Tuning an antibody Fv against a phosphopantetheine-binding protein

The starting design is an antibody Fv modelled against a phosphopantetheine-binding protein from Thermomonosporaceae, or possibly one domain of it. All structures and binding effects here are computed rather than measured.

Target: MRPIPAQADSGDISFDIEVLRGEIAQVLDVTSGEIEDDANLVTLGLDSVKMMAMSARLRRYGVRLRFAHMVEQPTVAGWWRLTSGA

Starting design: VH: EVQLLESGPELVRLGASVKVSCKASGYTSTSYKIYWVKQSHGKSLEWIGYIRASTGYTSYNQKFKGKATLTVDKSSSTAFMHLNSLTSEDSAVYYCARYYLDSETGKLKYYWGQGTSVTVSS VL: DIVMTQAAPSVPVTPGESVSISCRSSKSLVSSNGNTFLYWFLQRPGQSPQLLIYRASNRESGVPDRFSGSGSGTAFTLRISKVEAEDVGVYYCMQNLESPMTFGGGTKLDVK

In silico complex, binder last:
């Protein structure tokens, strides 16, 4: 089951954890298969510029995460939990 | 250290099914992916698909859709590959593998099971 | 699917010599951000494959520096300087730019 973003009007695009991982992989210039759920994205090269790029990418799916929370939980699993309201 | 231990060799009849297991040890959470790779005798490697242990999400090479089904049992840290309707073309060694970017070093790590030989006989 | 081609099915070599193994892809393996998603594996006799080189030129931990990878776009080379007897096996290139991951046909290094 995939959570639906809070922006339902712009949420016709399907969003799930694998889509999130794919967007992160593109920003890091790695493959999605190389990123584990609990891997520290900052250590993998996700600096503040890339985190801002991620905010813009997530808006395409109607997903809005607070930058401070993205920095504090810099993992695929952490960001996924933020999108699902956990 | 990460280890992947596969189930033993299988001799099976045409038209039957087989289930290969891959037990992960030396770790860590259920947040990993397990890849499956086929190697027919004297031939190259073919990617079958993967399963992500944390979510059960699967992705398959289109060539193997309908042939292979991937599942995972989180409680035993074991991934499974089920092959159905076996033919002689399914005779091969089947590997499970795990790879990821190590978040301490940023380097790619790759681990392979020892391989499971499946022989399909008439 | 991206086709990976290793034109030489085998290469004989004498210990102490250097050898190069070639691999070509049917499309560029360079991403929009500049990384090249080309990988080299060695499968020694009776063993599982092991990663040697990732992203065209990066050695995996524990791989001796006599192994080096080079190339860009669609043409790639694995070079083994001062070949040792334990380097015997089949060398595979693989791409992971696009799903499905695809492997070359392999090049057997036959060390005398």
């Amino acid at each position: 089951m995939r959570p639906i973003p809070a922006q339902a009007d712009s949420g016709d695009i399907s969003f799930d954890i694998e889509v999130l991982r794919g967007e992160i992989a593109q920003v890091l210039d790695v493959t999605s298969g190389e990123i584990e759920d609990d891997a520290n994205l900052v250590t993998l090269g996700l600096d503040s510029v890339k985190m801002m790029a991620m905010s813009a990418r997530l808006r395409r799916y109607g997903v809005r995460l607070r930058f401070a929370h993205m920095v504090e939980q810099p993992t695929v699993a952490g960001w996924w939990r933020l999108t699902s309201g956990a | 250290e990460v280890q992947l231990l596969e189930s033993g060799p299988e001799l099976v009849r045409l038209g039957a099914s087989v289930k290969v297991s891959c037990k992960a040890s030396g770790y860590t959470s259920t947040s990993y992916k397990i890849y499956w790779v086929k190697q027919s005798h004297g031939k190259s490697l073919e990617w079958i698909g993967y399963i992500r242990a944390s979510t059960g999400y699967t992705s398959y090479n289109q060539k193997f859709k309908g042939k292979a089904t991937l599942t995972v049992d989180k409680s035993s840290s074991t991934a499974f590959m089920h092959l159905n309707s076996l033919t002689s073309e399914d005779s091969a060694v089947y590997y499970c593998a795990r790879y990821y970017l190590d978040s301490e070093t940023g380097k790619l790590k790759y681990y392979w099971g020892q391989g499971t030989s499946v022989t399909v006989s008439s | 699917d991206i086709v990976m081609t290793q034109a030489a099915p085998s290469v004989p070599v004498t210990p102490g010599e250097s050898v190069s193994i070639s691999c070509r892809s049917s499309k560029s393996l360079v991403s929009s951000n500049g990384n090249t998603f080309l990988y080299w594996f060695l499968q020694r006799p009776g063993q599982s494959p092991q990663l040697l080189i990732y992203r065209a030129s990066n050695r995996e931990s524990g791989v001796p520096d006599r192994f080096s990878g080079s190339g860009s776009g669609t043409a790639f080379t694995l070079r083994i300087s001062k070949v040792e007897a334990e380097d015997v096996g089949v060398y595979y290139c693989m791409q992971n730019l696009e799903s499905p991951m695809t492997f070359g046909g392999g090049t057997k290094l036959d060390v005398k």

Numbering runs sequentially along each chain, not by an antibody scheme. The Fv sits on an acidic stretch of the target. Heavy-chain CDR-H3 lies across target E34, E36 and L44, while CDR-H1 and CDR-H2 meet target E18, G33 and D37. Light-chain CDR-L1 gathers around target D29 to T31, and light-chain R55 forms a salt bridge with target E34. Each variant is made from and compared with the reference, the best design so far.

Q: Heavy-chain S103 rests against target A39 and N40, and its backbone hydrogen-bonds to T43. After S103Y, does the Fv bind more or less avidly?

A: Less avidly, the model suggests. No reliable pose emerges, so the new contacts are unknown. A bulky ring may fit poorly where serine lies close to the target.

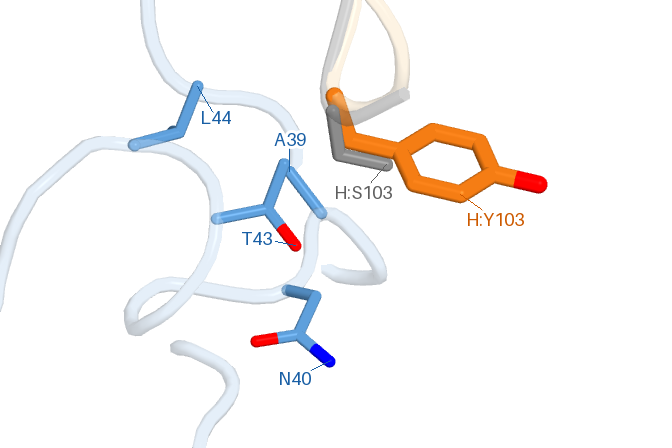
Heavy-chain S103Y near target A39, N40, T43 and L44, with the old side chain gray, the new one orange and target residues blue. Throughout, dashed lines are the polar contacts of just the one model drawn; some don't hold up in repeat predictions, and the text doesn't count them.

Q: Heavy-chain L108 leans on target E34, and light-chain F37 covers target D29, V30 and T31. How does L108I + F37L alter the interaction?

A: The predicted interaction is greatly diminished, and the complex cannot be placed with confidence. Both positions stay hydrophobic, so shape probably matters, though either substitution could be responsible.

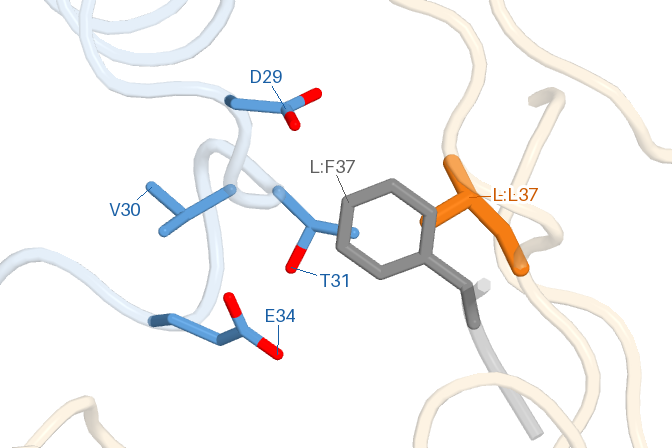
Light-chain F37L with target D29, V30, T31 and E34.

Q: Light-chain N33 hydrogen-bonds to the target Q26 backbone and touches D29, which light-chain F37 also contacts. What is the binding outcome of N33L + F37W?

A: Impaired binding is predicted, with an uncertain pose. Leucine cannot make the amide's hydrogen bond, and tryptophan may be too large, but their effects cannot be separated.

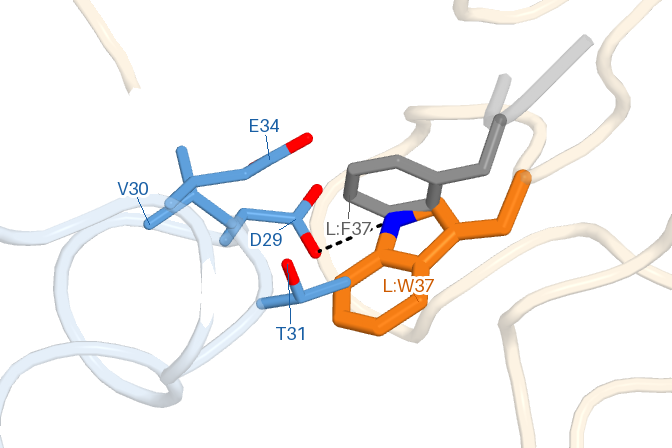
Light-chain F37W with target D29, V30, T31 and E34.

Q: Heavy-chain Y99 lies on target G33 and E34. Heavy-chain L101 nestles against target V30, E34 and L44, with a backbone-to-backbone hydrogen bond to E34. Is Y99I + L101T likely to gain or lose affinity?

A: It is expected to lose a great deal, and no dependable pose is found. Two shorter, β-branched side chains plausibly cover this surface less well.

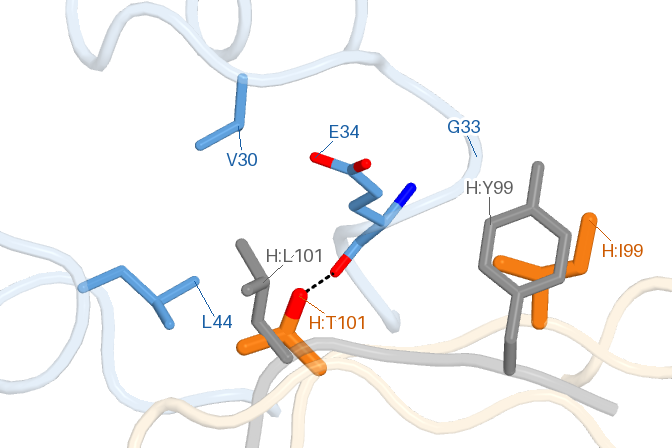
Heavy-chain Y99I + L101T with target V30, G33, E34 and L44.

Q: Heavy-chain Y32 only grazes target E36, while L101 contacts the nonpolar target residues V30 and L44. After heavy-chain Y32D + L101N, does the Fv bind more or less avidly?

A: Far less avidly, by prediction, with no settled pose. Asparagine is near leucine in size but polar, which may suit this patch badly. The aspartate could also be repelled by target E36.

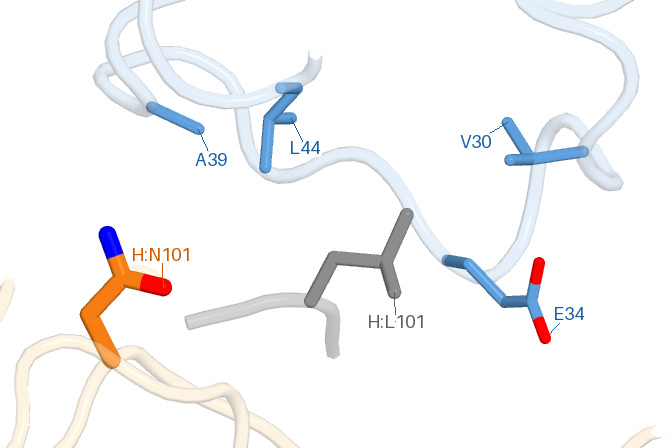
Heavy-chain L101N, laid onto the reference pose, with target V30, E34, A39 and L44.

Q: How does heavy-chain S103L, replacing the serine beside target A39, N40 and T43, alter the interaction?

A: The modelled interaction is sharply diminished and the pose is unreliable. Like tyrosine, leucine may crowd the site, though size alone does not explain why it fares worse.

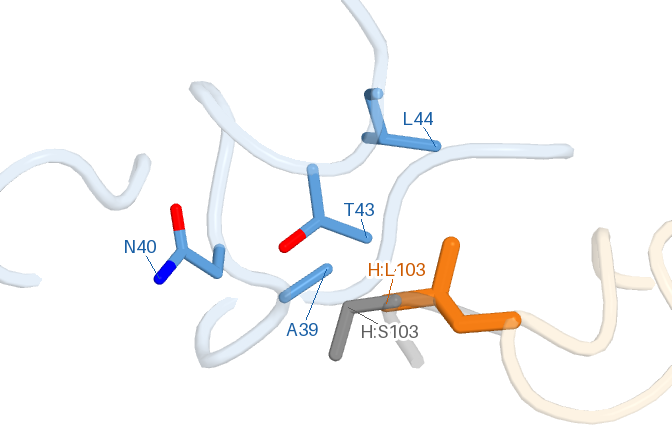
Heavy-chain S103L with target A39, N40, T43 and L44.

Q: Heavy-chain L101 sits against target V30, E34 and L44, and its neighbour D102 just brushes L44. What is the binding outcome of L101N + D102F?

A: Severely impaired binding is predicted, without a trustworthy pose. An aromatic ring next door does not appear to make up for the leucine, and may do harm of its own.

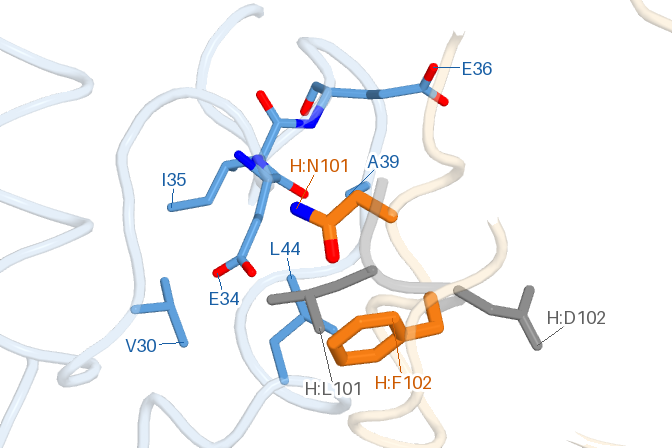
Heavy-chain L101N + D102F, laid onto the reference pose, with target V30, E34, I35, E36, A39 and L44.

Q: Heavy-chain Y100 rests on target E36, and heavy-chain S103 on target A39 and N40. Is Y100H + S103H likely to gain or lose affinity?

A: It is likely to lose affinity, and the model cannot settle on a pose. This fits a preference for a small residue at 103, although Y100H may contribute.

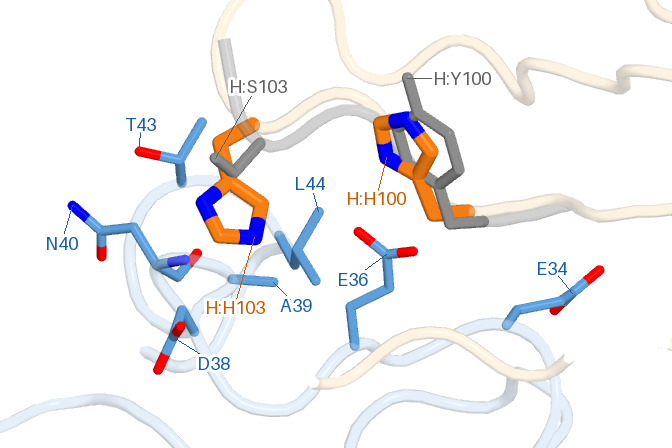
Heavy-chain Y100H + S103H, laid onto the reference pose, with target E34, E36, D38, A39, N40, T43 and L44.

Q: Heavy-chain S54 hydrogen-bonds to target D37. After S54D, does the Fv bind more or less avidly?

A: Apparently neither; predicted binding looks unchanged, and the reference stays. The aspartate sits near the like charge of target D37. Heavy-chain K33 also loses touch with target G33, and heavy-chain Y57 with target E18. The contacts do not explain why this costs so little.

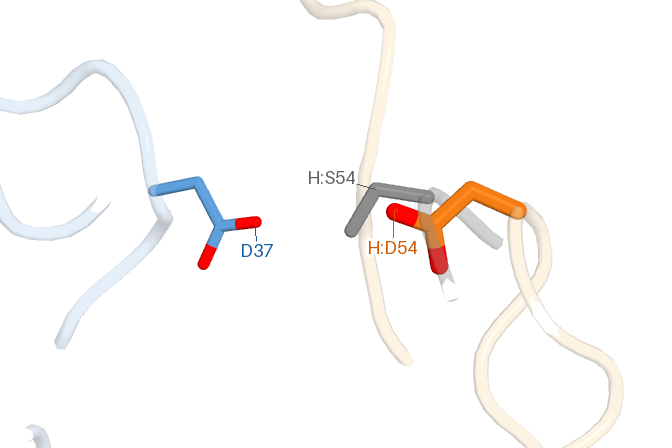
Heavy-chain S54D with target D37.

Q: Heavy-chain R98 forms a salt bridge with target E36. How does R98F alter the interaction?

A: It leaves the predicted interaction about the same and is not kept. Phenylalanine makes no lasting target contact. Heavy-chain Y27 now touches target E36, and heavy-chain S31 and K33 gain hydrogen bonds to the target D37 backbone and S32, respectively. Meanwhile heavy-chain R52 and S54 lose their bonds to target D37, and light-chain Y39 its bond to target E34. These shifts may roughly cancel.

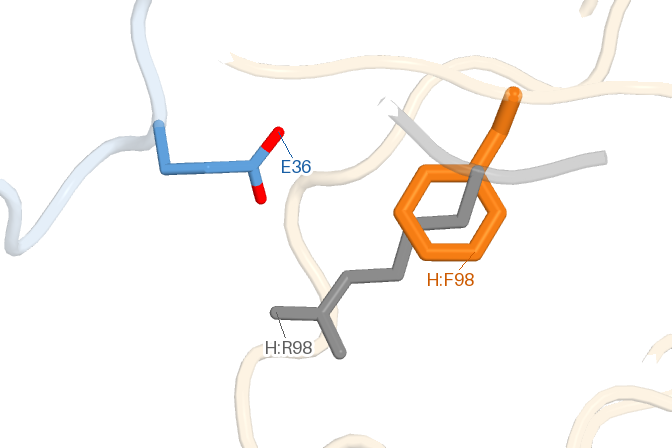
Heavy-chain R98F with target E36.

Q: Heavy-chain Y99 contacts target G33 and E34, and light-chain F37 contacts target D29 to T31. What is the binding outcome of Y99K + F37Y?

A: Strongly impaired binding is predicted, and the pose is unresolved. Lysine's charge might seem suited to an acidic target, but it gives up a flat packing surface. The added hydroxyl at light-chain 37 may also lack room.

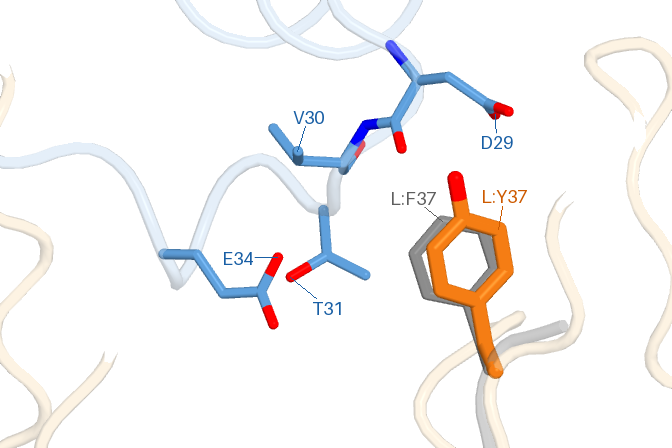
Light-chain F37Y, laid onto the reference pose, with target D29, V30, T31 and E34.

Q: Heavy-chain L101 fits against target V30, E34 and L44. Is L101I likely to gain or lose affinity?

A: It is expected to lose affinity. Isoleucine keeps the same partners and the backbone hydrogen bond to target E34, so the contacts alone do not explain the drop. Leucine's shape probably fits better, consistent with the paired threonine and asparagine variants.

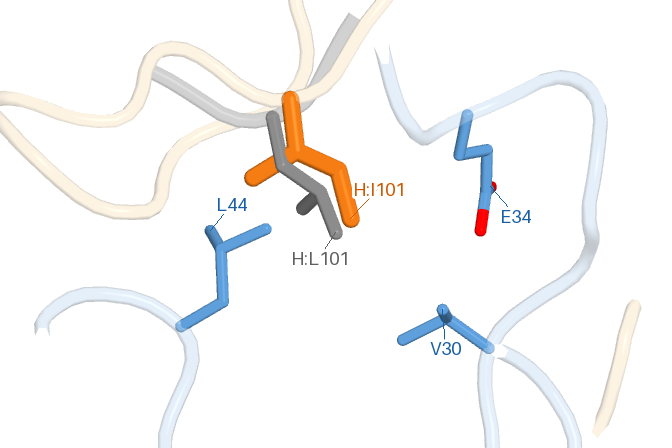
Heavy-chain L101I with target V30, E34 and L44.

Q: Heavy-chain K33 lies against target G33, and heavy-chain T55 skims target I17. After K33Y + T55S, does the Fv bind more or less avidly?

A: More avidly, the model suggests, and this becomes the reference. The tyrosine still touches target G33 and adds a hydrogen bond to target E18. The serine has no stable contact, and light-chain Y39 loses its bond to target E34. The new hydrogen bond may help, but so may simply removing the lysine, and T55S is not tested alone.

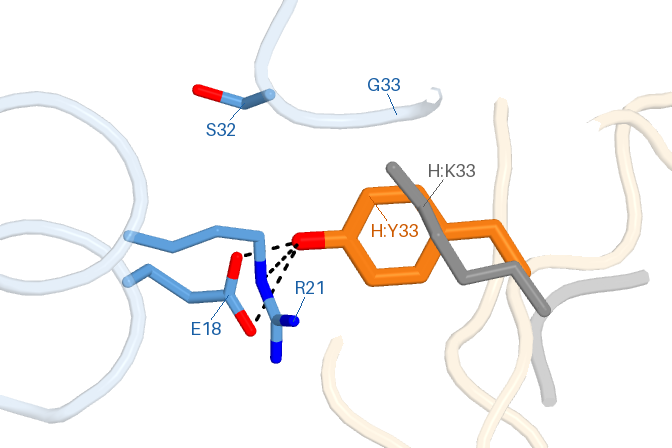
Heavy-chain K33Y with target E18, R21, S32 and G33.

Q: Heavy-chain S103 now rests on target A39 and T43, and light-chain S31 hydrogen-bonds to target D29. How does S103E + S31A alter the interaction?

A: The predicted interaction is greatly diminished, with no credible pose. Glutamate brings bulk and negative charge to an acidic surface, while alanine removes a hydrogen-bonding hydroxyl. Either could account for the loss.

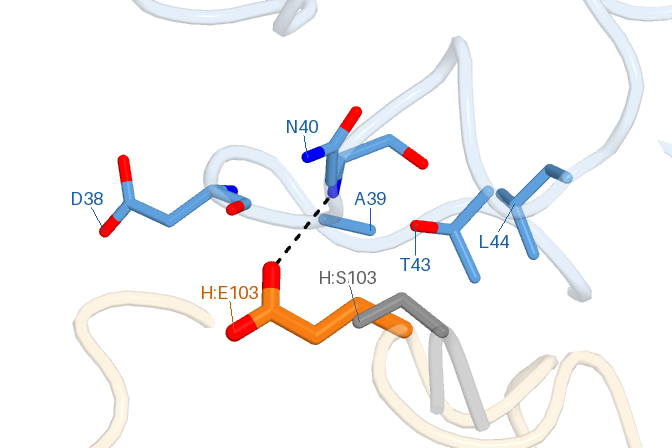
Heavy-chain S103E with target D38, A39, N40, T43 and L44.

Q: Heavy-chain Y33 hydrogen-bonds to target E18 and touches G33, while heavy-chain R98 pairs with target E36. What is the binding outcome of Y33A + R98N?

A: Improved binding is predicted, and both substitutions enter the reference. The alanine only grazes target G33, and the asparagine makes no consistent contact. However, heavy-chain R52 gains hydrogen bonds to the backbone of target S32 and G33, and heavy-chain S103 to that of target N40. Smaller side chains may let their neighbours settle more favorably. The tyrosine's bond to E18 seems dispensable.

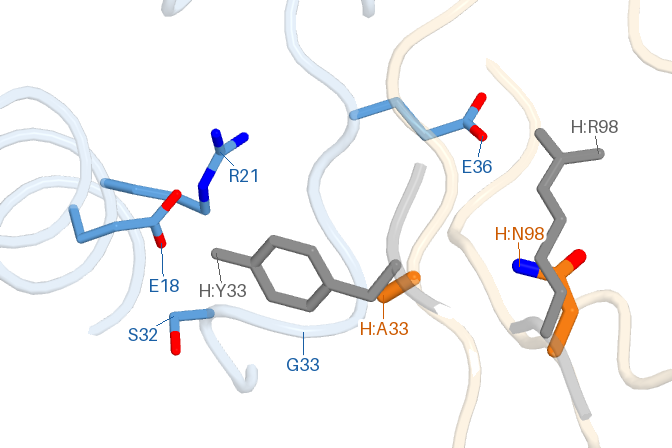
Heavy-chain Y33A + R98N with target E18, R21, S32, G33 and E36.

Q: Light-chain E60, in CDR-L2, makes no regular contact with the target. Is E60Y likely to gain or lose affinity?

A: It is predicted to gain affinity and becomes the reference. Tyrosine also stays clear of the target, so contacts offer no explanation. Removing a negative charge might reduce long-range repulsion from the acidic surface.

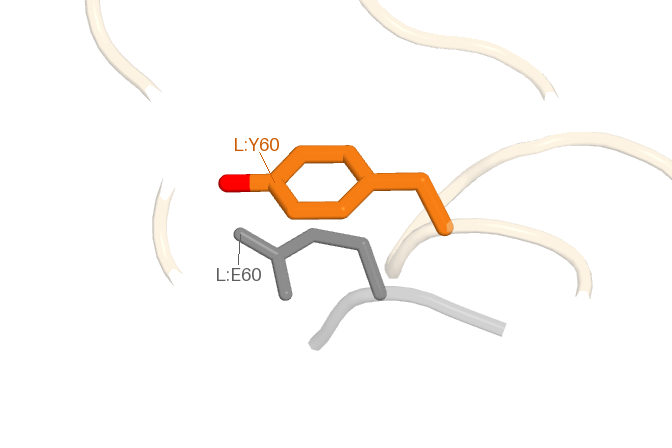
Light-chain E60Y, with no target residue close enough to be drawn.

Q: Neither heavy-chain N98 nor light-chain S32 holds a contact with the target. After N98R + S32N, does the Fv bind more or less avidly?

A: Apparently neither; modelled binding is about the same, and the reference stays. Arginine restores the salt bridge to target E36, while the new asparagine finds no steady partner. Together with R98F, this suggests the bridge adds little overall.

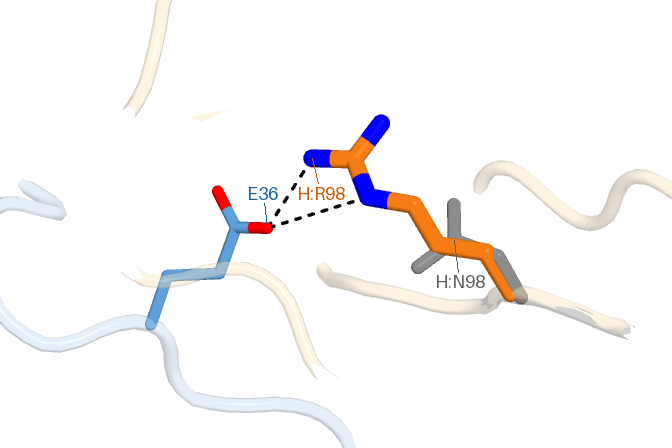
Heavy-chain N98R with target E36.

The best design carries heavy-chain K33A + T55S + R98N and light-chain E60Y. It has a confidently modelled interface and is predicted to bind far better than the start.

Final design: VH: EVQLLESGPELVRLGASVKVSCKASGYTSTSYAIYWVKQSHGKSLEWIGYIRASSGYTSYNQKFKGKATLTVDKSSSTAFMHLNSLTSEDSAVYYCANYYLDSETGKLKYYWGQGTSVTVSS VL: DIVMTQAAPSVPVTPGESVSISCRSSKSLVSSNGNTFLYWFLQRPGQSPQLLIYRASNRYSGVPDRFSGSGSGTAFTLRISKVEAEDVGVYYCMQNLESPMTFGGGTKLDVK

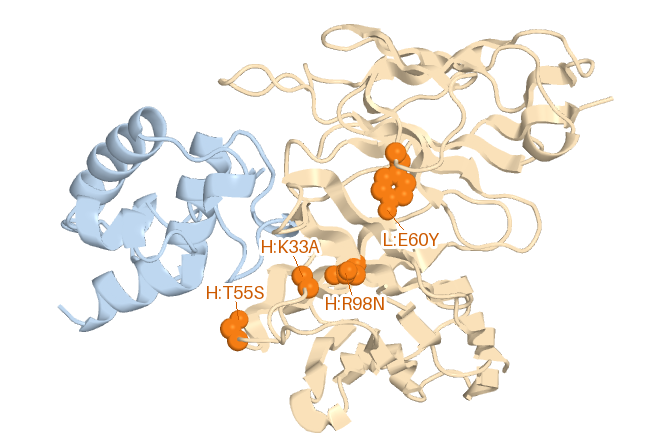
The final complex, with the target pale blue, the Fv pale orange and side chains that differ from the start as orange spheres.

The predictions favor a close fit in CDR-H3: leucine at heavy-chain 101 against target V30, E34 and L44, and a small serine at heavy-chain 103 beside target A39, N40 and T43. They also support keeping heavy-chain Y99 and Y100 on target E34 and E36, and light-chain F37 on target V30 and T31, though these are changed only in pairs.

Polar side chains complete the modelled interface. Light-chain S31, N33 and N35 surround target D29, while heavy-chain R52 and light-chain R55 form salt bridges with target E18 and E34, respectively. Light-chain N35 and the two arginines are never substituted, so their importance is inferred from structure alone.

The predicted gains come from positions with little or no final target contact, including alanine at heavy-chain 33 (introduced alongside R98N) and tyrosine at light-chain 60. The predictions argue against enlarging heavy-chain 103, making heavy-chain 101 polar or β-branched, and assuming that every salt bridge or hydrogen bond strengthens binding.